# Remodelling a nanobody surface against an anti-sigma B factor antagonist

Target, an anti-sigma B factor antagonist from Alteromonadales (possibly one domain of it): MNTESEKHTVLTPENLTIYEALEIQVLFATALTQHQKIEVNLSQVTEIDCAGLQLMVALKRDALKQKKSMIYTAHSREVIALLALFNMTQFFGDPVVL
Starting design, a nanobody: QVQLVESGGGLVQAGGSLRLSCAVSGRTYSTGIIGWFRQAPGKEREFVATINWGGGSTLYADSVKGRFTISRDTAKNMVFLQMNSLKIEDTALYYCAVSLISILNDPFTEEYAAYWGQGTQVTVSS

Predicted complex (target, then binder):
Amino acid sequence: MNTESEKHTVLTPENLTIYEALEIQVLFATALTQHQKIEVNLSQVTEIDCAGLQLMVALKRDALKQKKSMIYTAHSREVIALLALFNMTQFFGDPVVL
Amino acid sequence: QVQLVESGGGLVQAGGSLRLSCAVSGRTYSTGIIGWFRQAPGKEREFVATINWGGGSTLYADSVKGRFTISRDTAKNMVFLQMNSLKIEDTALYYCAVSLISILNDPFTEEYAAYWGQGTQVTVSS
Repeated sequence: MNTESEKHTVLTPENLTIYEALEIQVLFATALTQHQKIEVNLSQVTEIDCAGLQLMVALKRDALKQKKSMIYTAHSREVIALLALFNMTQFFGDPVVL
Repeated sequence: QVQLVESGGGLVQAGGSLRLSCAVSGRTYSTGIIGWFRQAPGKEREFVATINWGGGSTLYADSVKGRFTISRDTAKNMVFLQMNSLKIEDTALYYCAVSLISILNDPFTEEYAAYWGQGTQVTVSS
């Protein structure tokens, strides 16, 4: 059975800000207990701040510690802009399509 | 923060109907999933129904299919559970809950609930 290798797509809220970050981190911790491969689709993100960026870093780190795969895809304009502001477009190792 | 307040519970005879409401306040998210759970005395809390806030797709527990209908009014930030053909075993404290993330092809289970209401009691008498 190869069910643990199946990729699961997760949609975040449209807001990745200080108001959401800690709760989303808890929910992703739950998702990582259940899945080996998670794709985080960012296409719906319309608002992101530094706490949201810190969330993205923390989630990648948590997945790596558990030897699990978490990738970011479909970066919205707002996410791309924040990554560029902090010179982090290449930081996560996931392709960013402009 | 999201706050949820349930209302509409009460005492009803078997075969009767009730409409539960869940008022959602604070930040709302189009990708969010809102659901109803219930807990009967001495039992674990169980899933009843969910609705996707933005798209409106629904899912029901087998025990309530055909009898309960979940709906939402996005303009009023309300979610409803219409309960028809009530049975004594539907007696429980009913909670609404919301998740901030959506995992495609996975059901909304209790551990993904980010915020809960206080519950509204439904009692079905014979």

Residues were numbered sequentially along each chain. The site combined a helix bearing acidic E20 and E23 and greasy I24, L27 and F28, a strand running H8 to L11, the adjoining loop T12 to N15, and a second helical patch around T30, A31 and Q34. In the starting model, the nanobody's CDR1 sat over the acidic loop and helix end. Its CDR3 lay along the strand, with I101 and I103 on hydrophobic residues and E111 and Y112 near Q34. CDR2 made no steady contact. Whether each change helped or hurt binding was judged by computation, as were the structures, and no experiment has checked either.

## 1. L100E

The mutation L100E fell in CDR3, where L100 packed against the target's E23. Affinity of the binder for the target following L100E, with the starting design as reference, was predicted to decrease, by a large margin. The model no longer gave a dependable placement for E100. A likely reason is charge: a glutamate here would face an acidic patch. The starting design was kept.

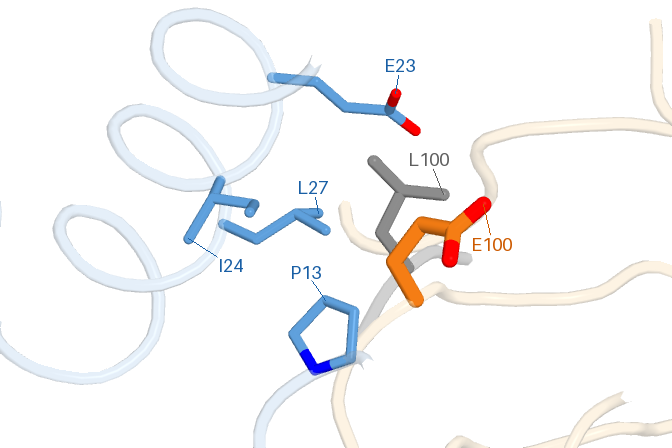
L100E in close-up, with the old side chain gray, the new one orange and the target's P13, E23, I24 and L27 blue. Dashes in these pictures mark polar contacts in a single prediction; the discussion ignores those that don't recur across predictions.

## 2. Y29R

Y29, in CDR1, packed on the target's P13, E14, N15 and E20 and hydrogen-bonded to E20. The variant carried Y29R. Applied to this binder, Y29R was predicted to be beneficial for binding the target, and the gain was large. R29 packed on N15 and paired with it backbone to backbone, while neighbouring S30 took up a hydrogen bond to E20. T31 lost its contacts with T12 and Q44. The positive charge probably suited this glutamate-rich surface better than a neutral ring. Y29R was carried forward.

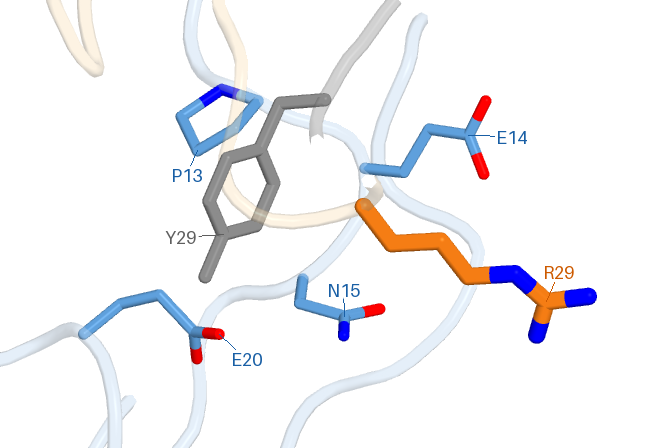
Y29R beside the target's P13, E14, N15 and E20.

## 3. N52R

This variant moved to CDR2 with N52R; N52 had no steady contact with the target. When N52R was introduced into the best design so far, binding to the target was predicted to be greatly weakened. The modelled interface became unreliable, so there were no new contacts to interpret, and the old ones did not explain the loss. N52 stayed.

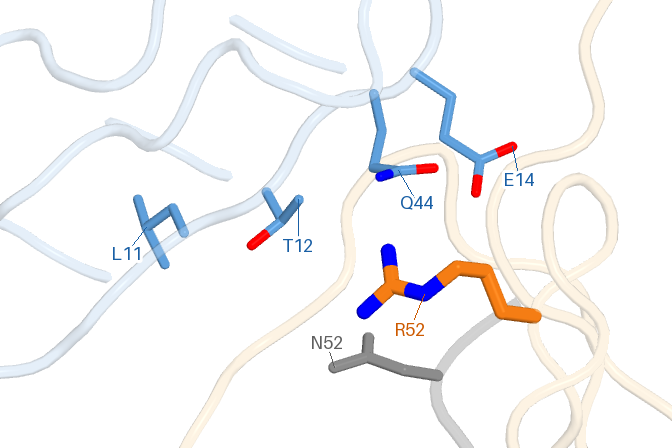
N52R, shown with the target's L11, T12, E14 and Q44.

## 4. G55A

G55A, also in CDR2, added a single methyl group at a glycine that made no steady contact with the target. Basically, G55A was predicted to push binding downward, and far. Again no trustworthy arrangement emerged, and nothing in the contacts accounted for so large an effect from so small a change. G55 was retained.

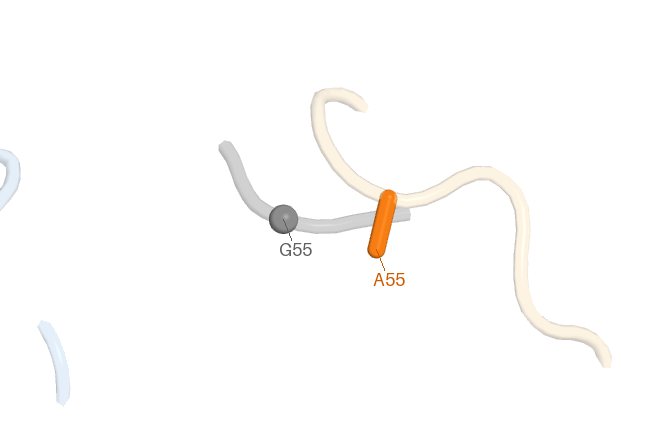
G55A in close-up, with no target residue near enough to be drawn.

## 5. L100F, E111G and Y112W

Three CDR3 mutations came together. L100 now packed on the target's E20, E23 and I24. E111 packed on T30 and hydrogen-bonded to Q34. Y112 packed on T30, A31 and Q34, with hydrogen bonds to Q34 and to the backbone of A31. As far as binding the target goes, L100F, E111G and Y112W together were predicted to be strongly detrimental. The binding pose could not be modelled with confidence. E111G removed a side chain that had bonded to Q34, which may have contributed, but the three effects cannot be separated. The best design so far was unchanged.

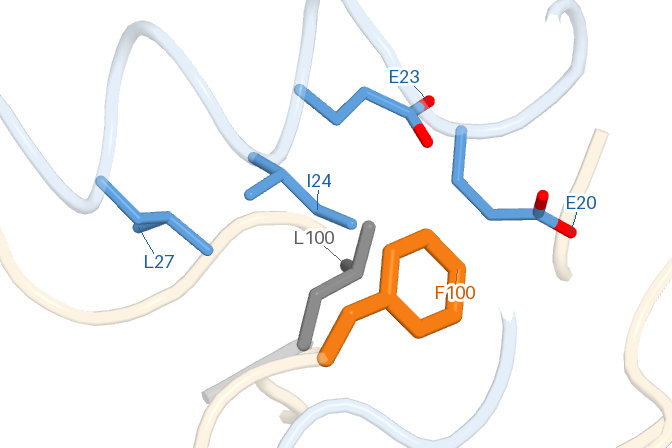
L100F near the target's E20, E23, I24 and L27.

## 6. S30R, S99T and Y112D

This variant paired a CDR1 mutation, S30R, with S99T and Y112D in CDR3. S30 hydrogen-bonded to the target's E20, S99 only grazed L27, and Y112 held the same T30, A31 and Q34 contacts as before. Flag on S30R, S99T and Y112D: possible affinity loss, predicted to be large. No dependable interface was left to examine. Y112D swapped a broad aromatic side chain for a small charged one, a plausible cause, though not an isolated one. All three mutations were dropped.

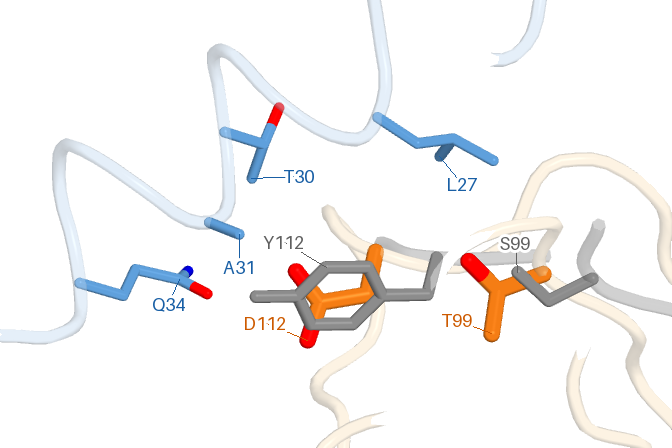
Y112D and S99T, with the target's L27, T30, A31 and Q34.

## 7. N52F

N52F returned to the CDR2 position that lacked steady target contacts, this time with a large aromatic residue. Affinity of the binder for the target following N52F, with the best design so far as reference, was predicted to decrease sharply. The placement was too uncertain to read contacts from. Charged and aromatic replacements had now both failed in prediction at N52, for reasons the interface did not reveal. The asparagine remained.

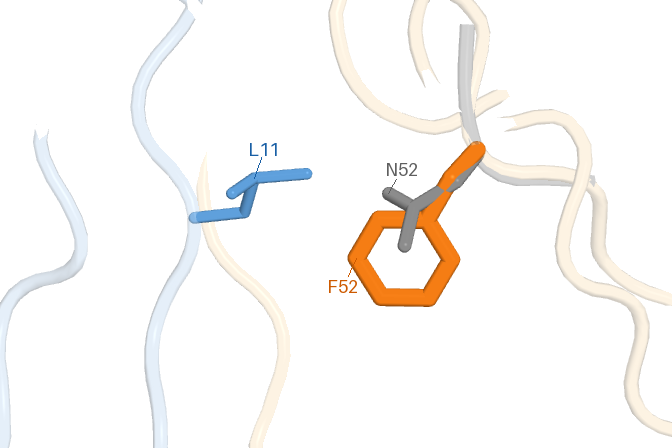
N52F laid onto the earlier design's pose, near the target's L11.

## 8. I101V

I101, in CDR3, packed on the target's V10, L27 and F28. I101V trimmed it by one methylene group. Applied to this binder, I101V was predicted to be highly detrimental to binding the target. V101 kept L27 but otherwise moved to T12 and P13. Next to it, the backbone pairing of S102 shifted from L11 to T12, and L104 lost its pairing with T9. The shorter side chain probably filled the hydrophobic site less well. I101 was kept.

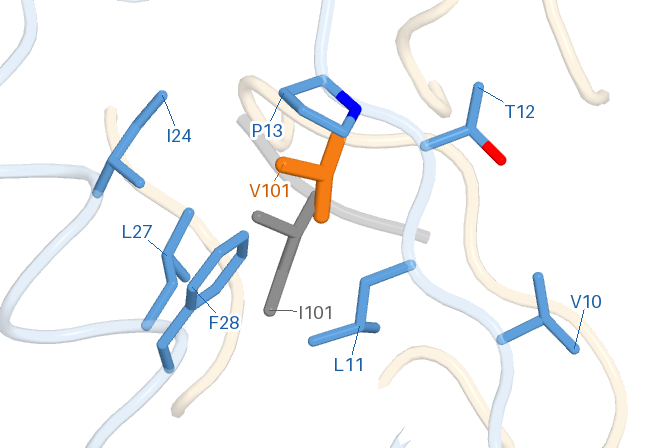
I101V among the target's V10, L11, T12, P13, I24, L27 and F28.

## 9. G32V and S102A

One mutation fell in each of two loops: G32V in CDR1, where G32 only brushed the target's P13, and S102A in CDR3, where S102 paired backbone to backbone with L11. When G32V and S102A were introduced into the best design so far, binding to the target was predicted to be improved. V32 now packed on P13, and A102 preserved the L11 pairing. Added hydrophobic contact at P13 is a reasonable explanation, but the two mutations were not tested apart. Both were carried forward.

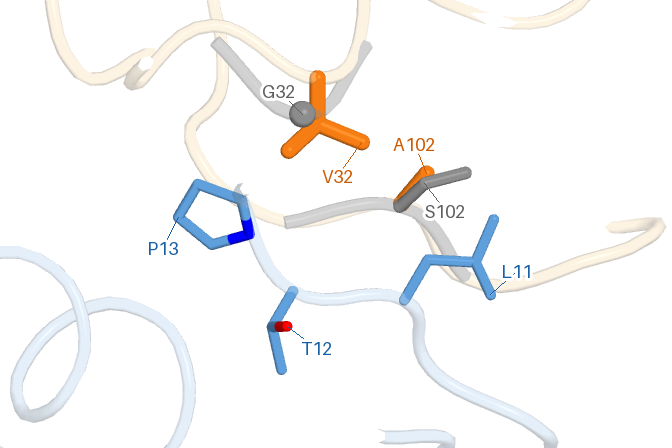
S102A and G32V, with the target's L11, T12 and P13.

## 10. T31I, A102L and Y115H

T31I lay in CDR1, at a residue without steady target contact. A102L and Y115H lay in CDR3, where A102 paired with the backbone of L11 and Y115 lightly touched E23. Basically, T31I, A102L and Y115H together were predicted to push binding upward. L102 kept the backbone pairing and added side-chain packing on L11, H115 hydrogen-bonded to E23 and packed on it, and I31 made only slight contact with P13. The larger hydrophobic surface at 102 may have helped, although credit cannot be divided among the three. All were carried forward.

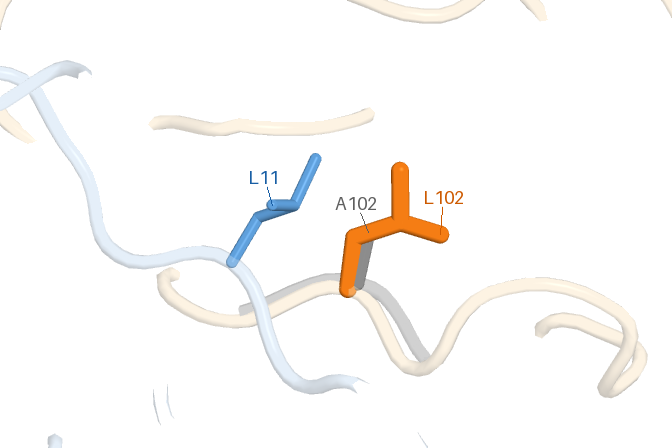
A102L beside the target's L11.

## 11. V32M

V32, in CDR1, packed on the target's T12 and P13. V32M offered a longer, more flexible hydrophobic side chain. As far as binding the target goes, V32M was predicted to be neutral. M32 kept both contacts and added L11, but R29 lost its backbone pairings with E14 and N15. Those changes may have offset one another. Without a gain, V32 stayed.

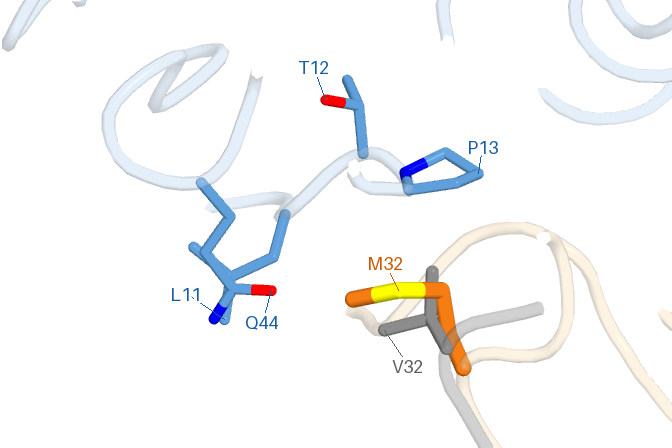
V32M with the target's L11, T12, P13 and Q44.

## 12. L100S

L100S replaced the leucine that packed on the target's E20, E23 and I24 with a small polar residue. Flag on L100S: possible no-op for affinity, according to the prediction. S100 hydrogen-bonded to E23 and still touched I24, while R27 lost its salt bridge with E20. The new polar contact probably compensated for some of the lost packing. L100 was retained.

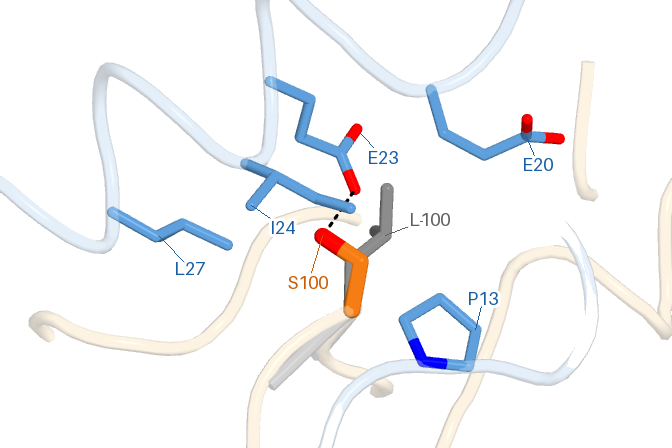
L100S near the target's P13, E20, E23, I24 and L27.

## 13. R29Y and L104G

R29Y restored the starting tyrosine in CDR1, and L104G stripped a CDR3 side chain. R29 now formed salt bridges with the target's E14 and E47, hydrogen bonds to N15 and T46, and backbone pairings with E14 and N15. L104 packed on T9 and L11 and paired with the backbone of T9. Affinity of the binder for the target following R29Y and L104G, with the best design so far as reference, was predicted to decrease greatly. Y29 kept only a backbone hydrogen bond to N15, and G104 paired with V10 instead. Loss of the positive charge at 29 fits the result, as does loss of packing at 104. Neither mutation was kept.

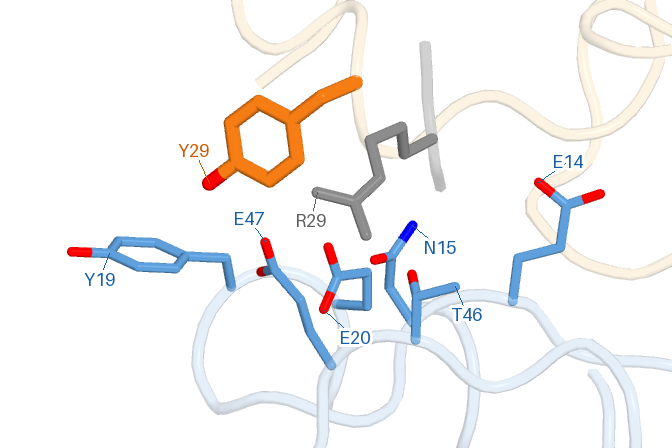
R29Y around the target's E14, N15, Y19, E20, T46 and E47.

## 14. I103T

I103, in CDR3, packed on the target's A31. I103T exchanged it for a smaller, more polar residue. Applied to this binder, I103T was predicted to be neutral for binding the target. T103 packed on H8 and V10 instead, while L102 lost its side-chain packing on L11. Contacts gained and lost may roughly have balanced. I103 stayed in place.

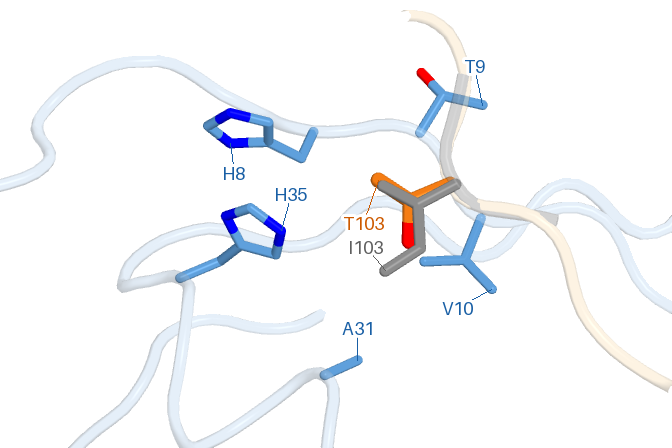
I103T with the target's H8, T9, V10, A31 and H35.

## 15. R29D, I101L and D106S

This variant combined R29D in CDR1 with I101L and D106S in CDR3. R29 held its salt bridges to E14 and E47, I101 packed on V10, I24 and L27, and D106 hydrogen-bonded to H35. When R29D, I101L and D106S were introduced into the best design so far, binding to the target was predicted to be weakened. D29 hydrogen-bonded to N15 but sat close to like-charged E20. L101 kept V10 and L27 and exchanged I24 for F28, and S106 lost the H35 bond. Charge reversal at 29 is the likeliest contributor, though unproven. None was kept.

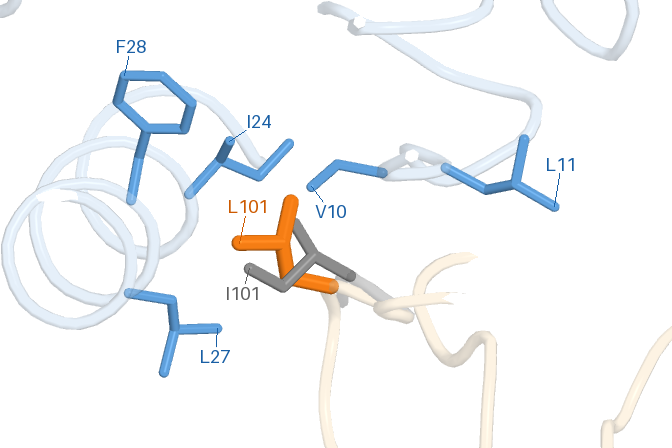
I101L among the target's V10, L11, I24, L27 and F28.

## 16. S30D, I101P and D106N

S30D changed the CDR1 serine that hydrogen-bonded to the target's E20. I101P and D106N changed CDR3, at the residue packing on V10, I24 and L27 and at the one bonded to H35. Basically, S30D, I101P and D106N together were predicted to push binding far downward. The modelled pose was not reliable enough to describe. An aspartate facing E20 would be expected to repel it, but the combination hides each mutation's share. The best design so far stood.

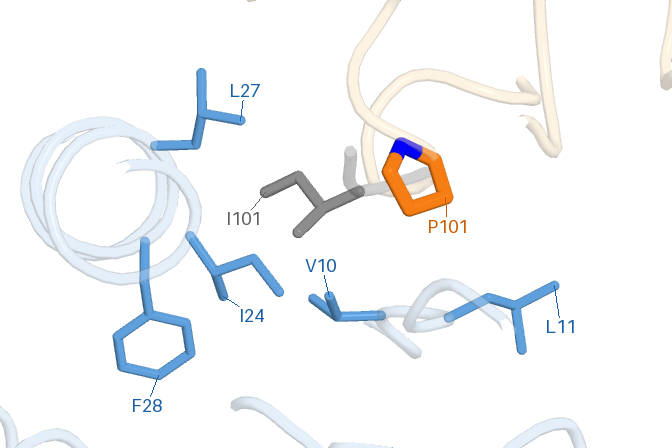
I101P laid onto the earlier design's pose, with the target's V10, L11, I24, L27 and F28.

## 17. R29Y, L100T and H115Y

R29Y came back, now with L100T and H115Y in CDR3. R29 had its salt bridges with E14 and E47, L100 packed on E20, E23 and I24, and H115 hydrogen-bonded to E23. As far as binding the target goes, R29Y, L100T and H115Y together were predicted to be severely detrimental. No interface could be assigned with confidence. Losing the arginine's charge again offers a plausible reason, but not a separable one. All three mutations were rejected.

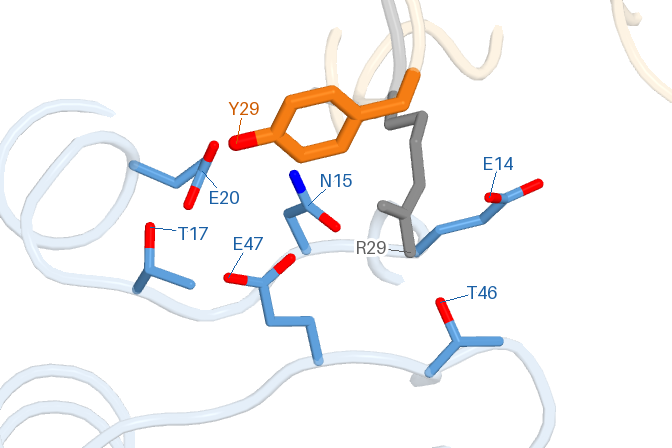
R29Y laid onto the earlier design's pose, near the target's E14, N15, T17, E20, T46 and E47.

## What this target wants from a binder

The best design overall was the one reached with T31I, A102L and Y115H. Relative to the start it carried Y29R, T31I, G32V, S102L and Y115H, and its predicted improvement was large.

Final design: QVQLVESGGGLVQAGGSLRLSCAVSGRTRSIVIIGWFRQAPGKEREFVATINWGGGSTLYADSVKGRFTISRDTAKNMVFLQMNSLKIEDTALYYCAVSLILILNDPFTEEYAAHWGQGTQVTVSS

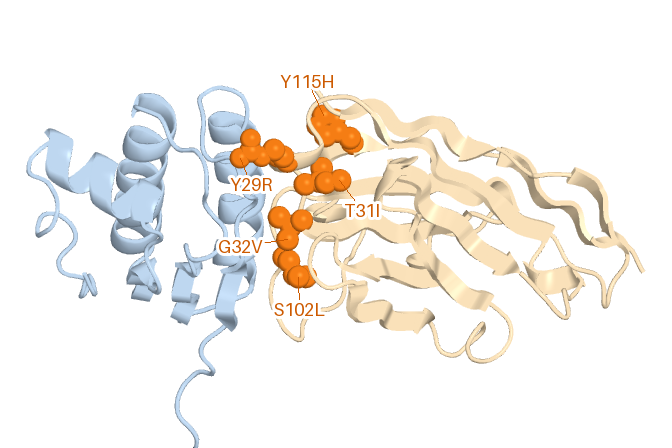
The whole final complex, with the target pale blue, the binder pale orange and the side chains that differ from the start as orange spheres.

The predictions favor a positive charge in CDR1 facing the target's E14, E20 and E47. R29 has the clearest support: arginine helped greatly on its own, while tyrosine and aspartate lost ground, though always alongside other mutations. R27 adds a salt bridge to E20 but was never varied. Position 32 suits a modest hydrophobic residue against T12 and P13, with valine and methionine predicted to be equivalent.

In CDR3, I101 deserves protection, since even valine was predicted to cost much affinity. Leucine at 102 accompanied a gain and covers L11. L104 packs on T9 and L11, and its removal coincided with a large loss. Position 100 tolerated leucine or serine but not glutamate, and position 103 accepted isoleucine or threonine. E111 and Y112 engage T30 and Q34, and H115 engages E23; changes at these three brought losses only in combinations, so keeping them is prudent rather than proven.

The main thing to avoid is negative charge near E20 and E23. N52 and G55 are also best left alone, even though their contacts do not explain why.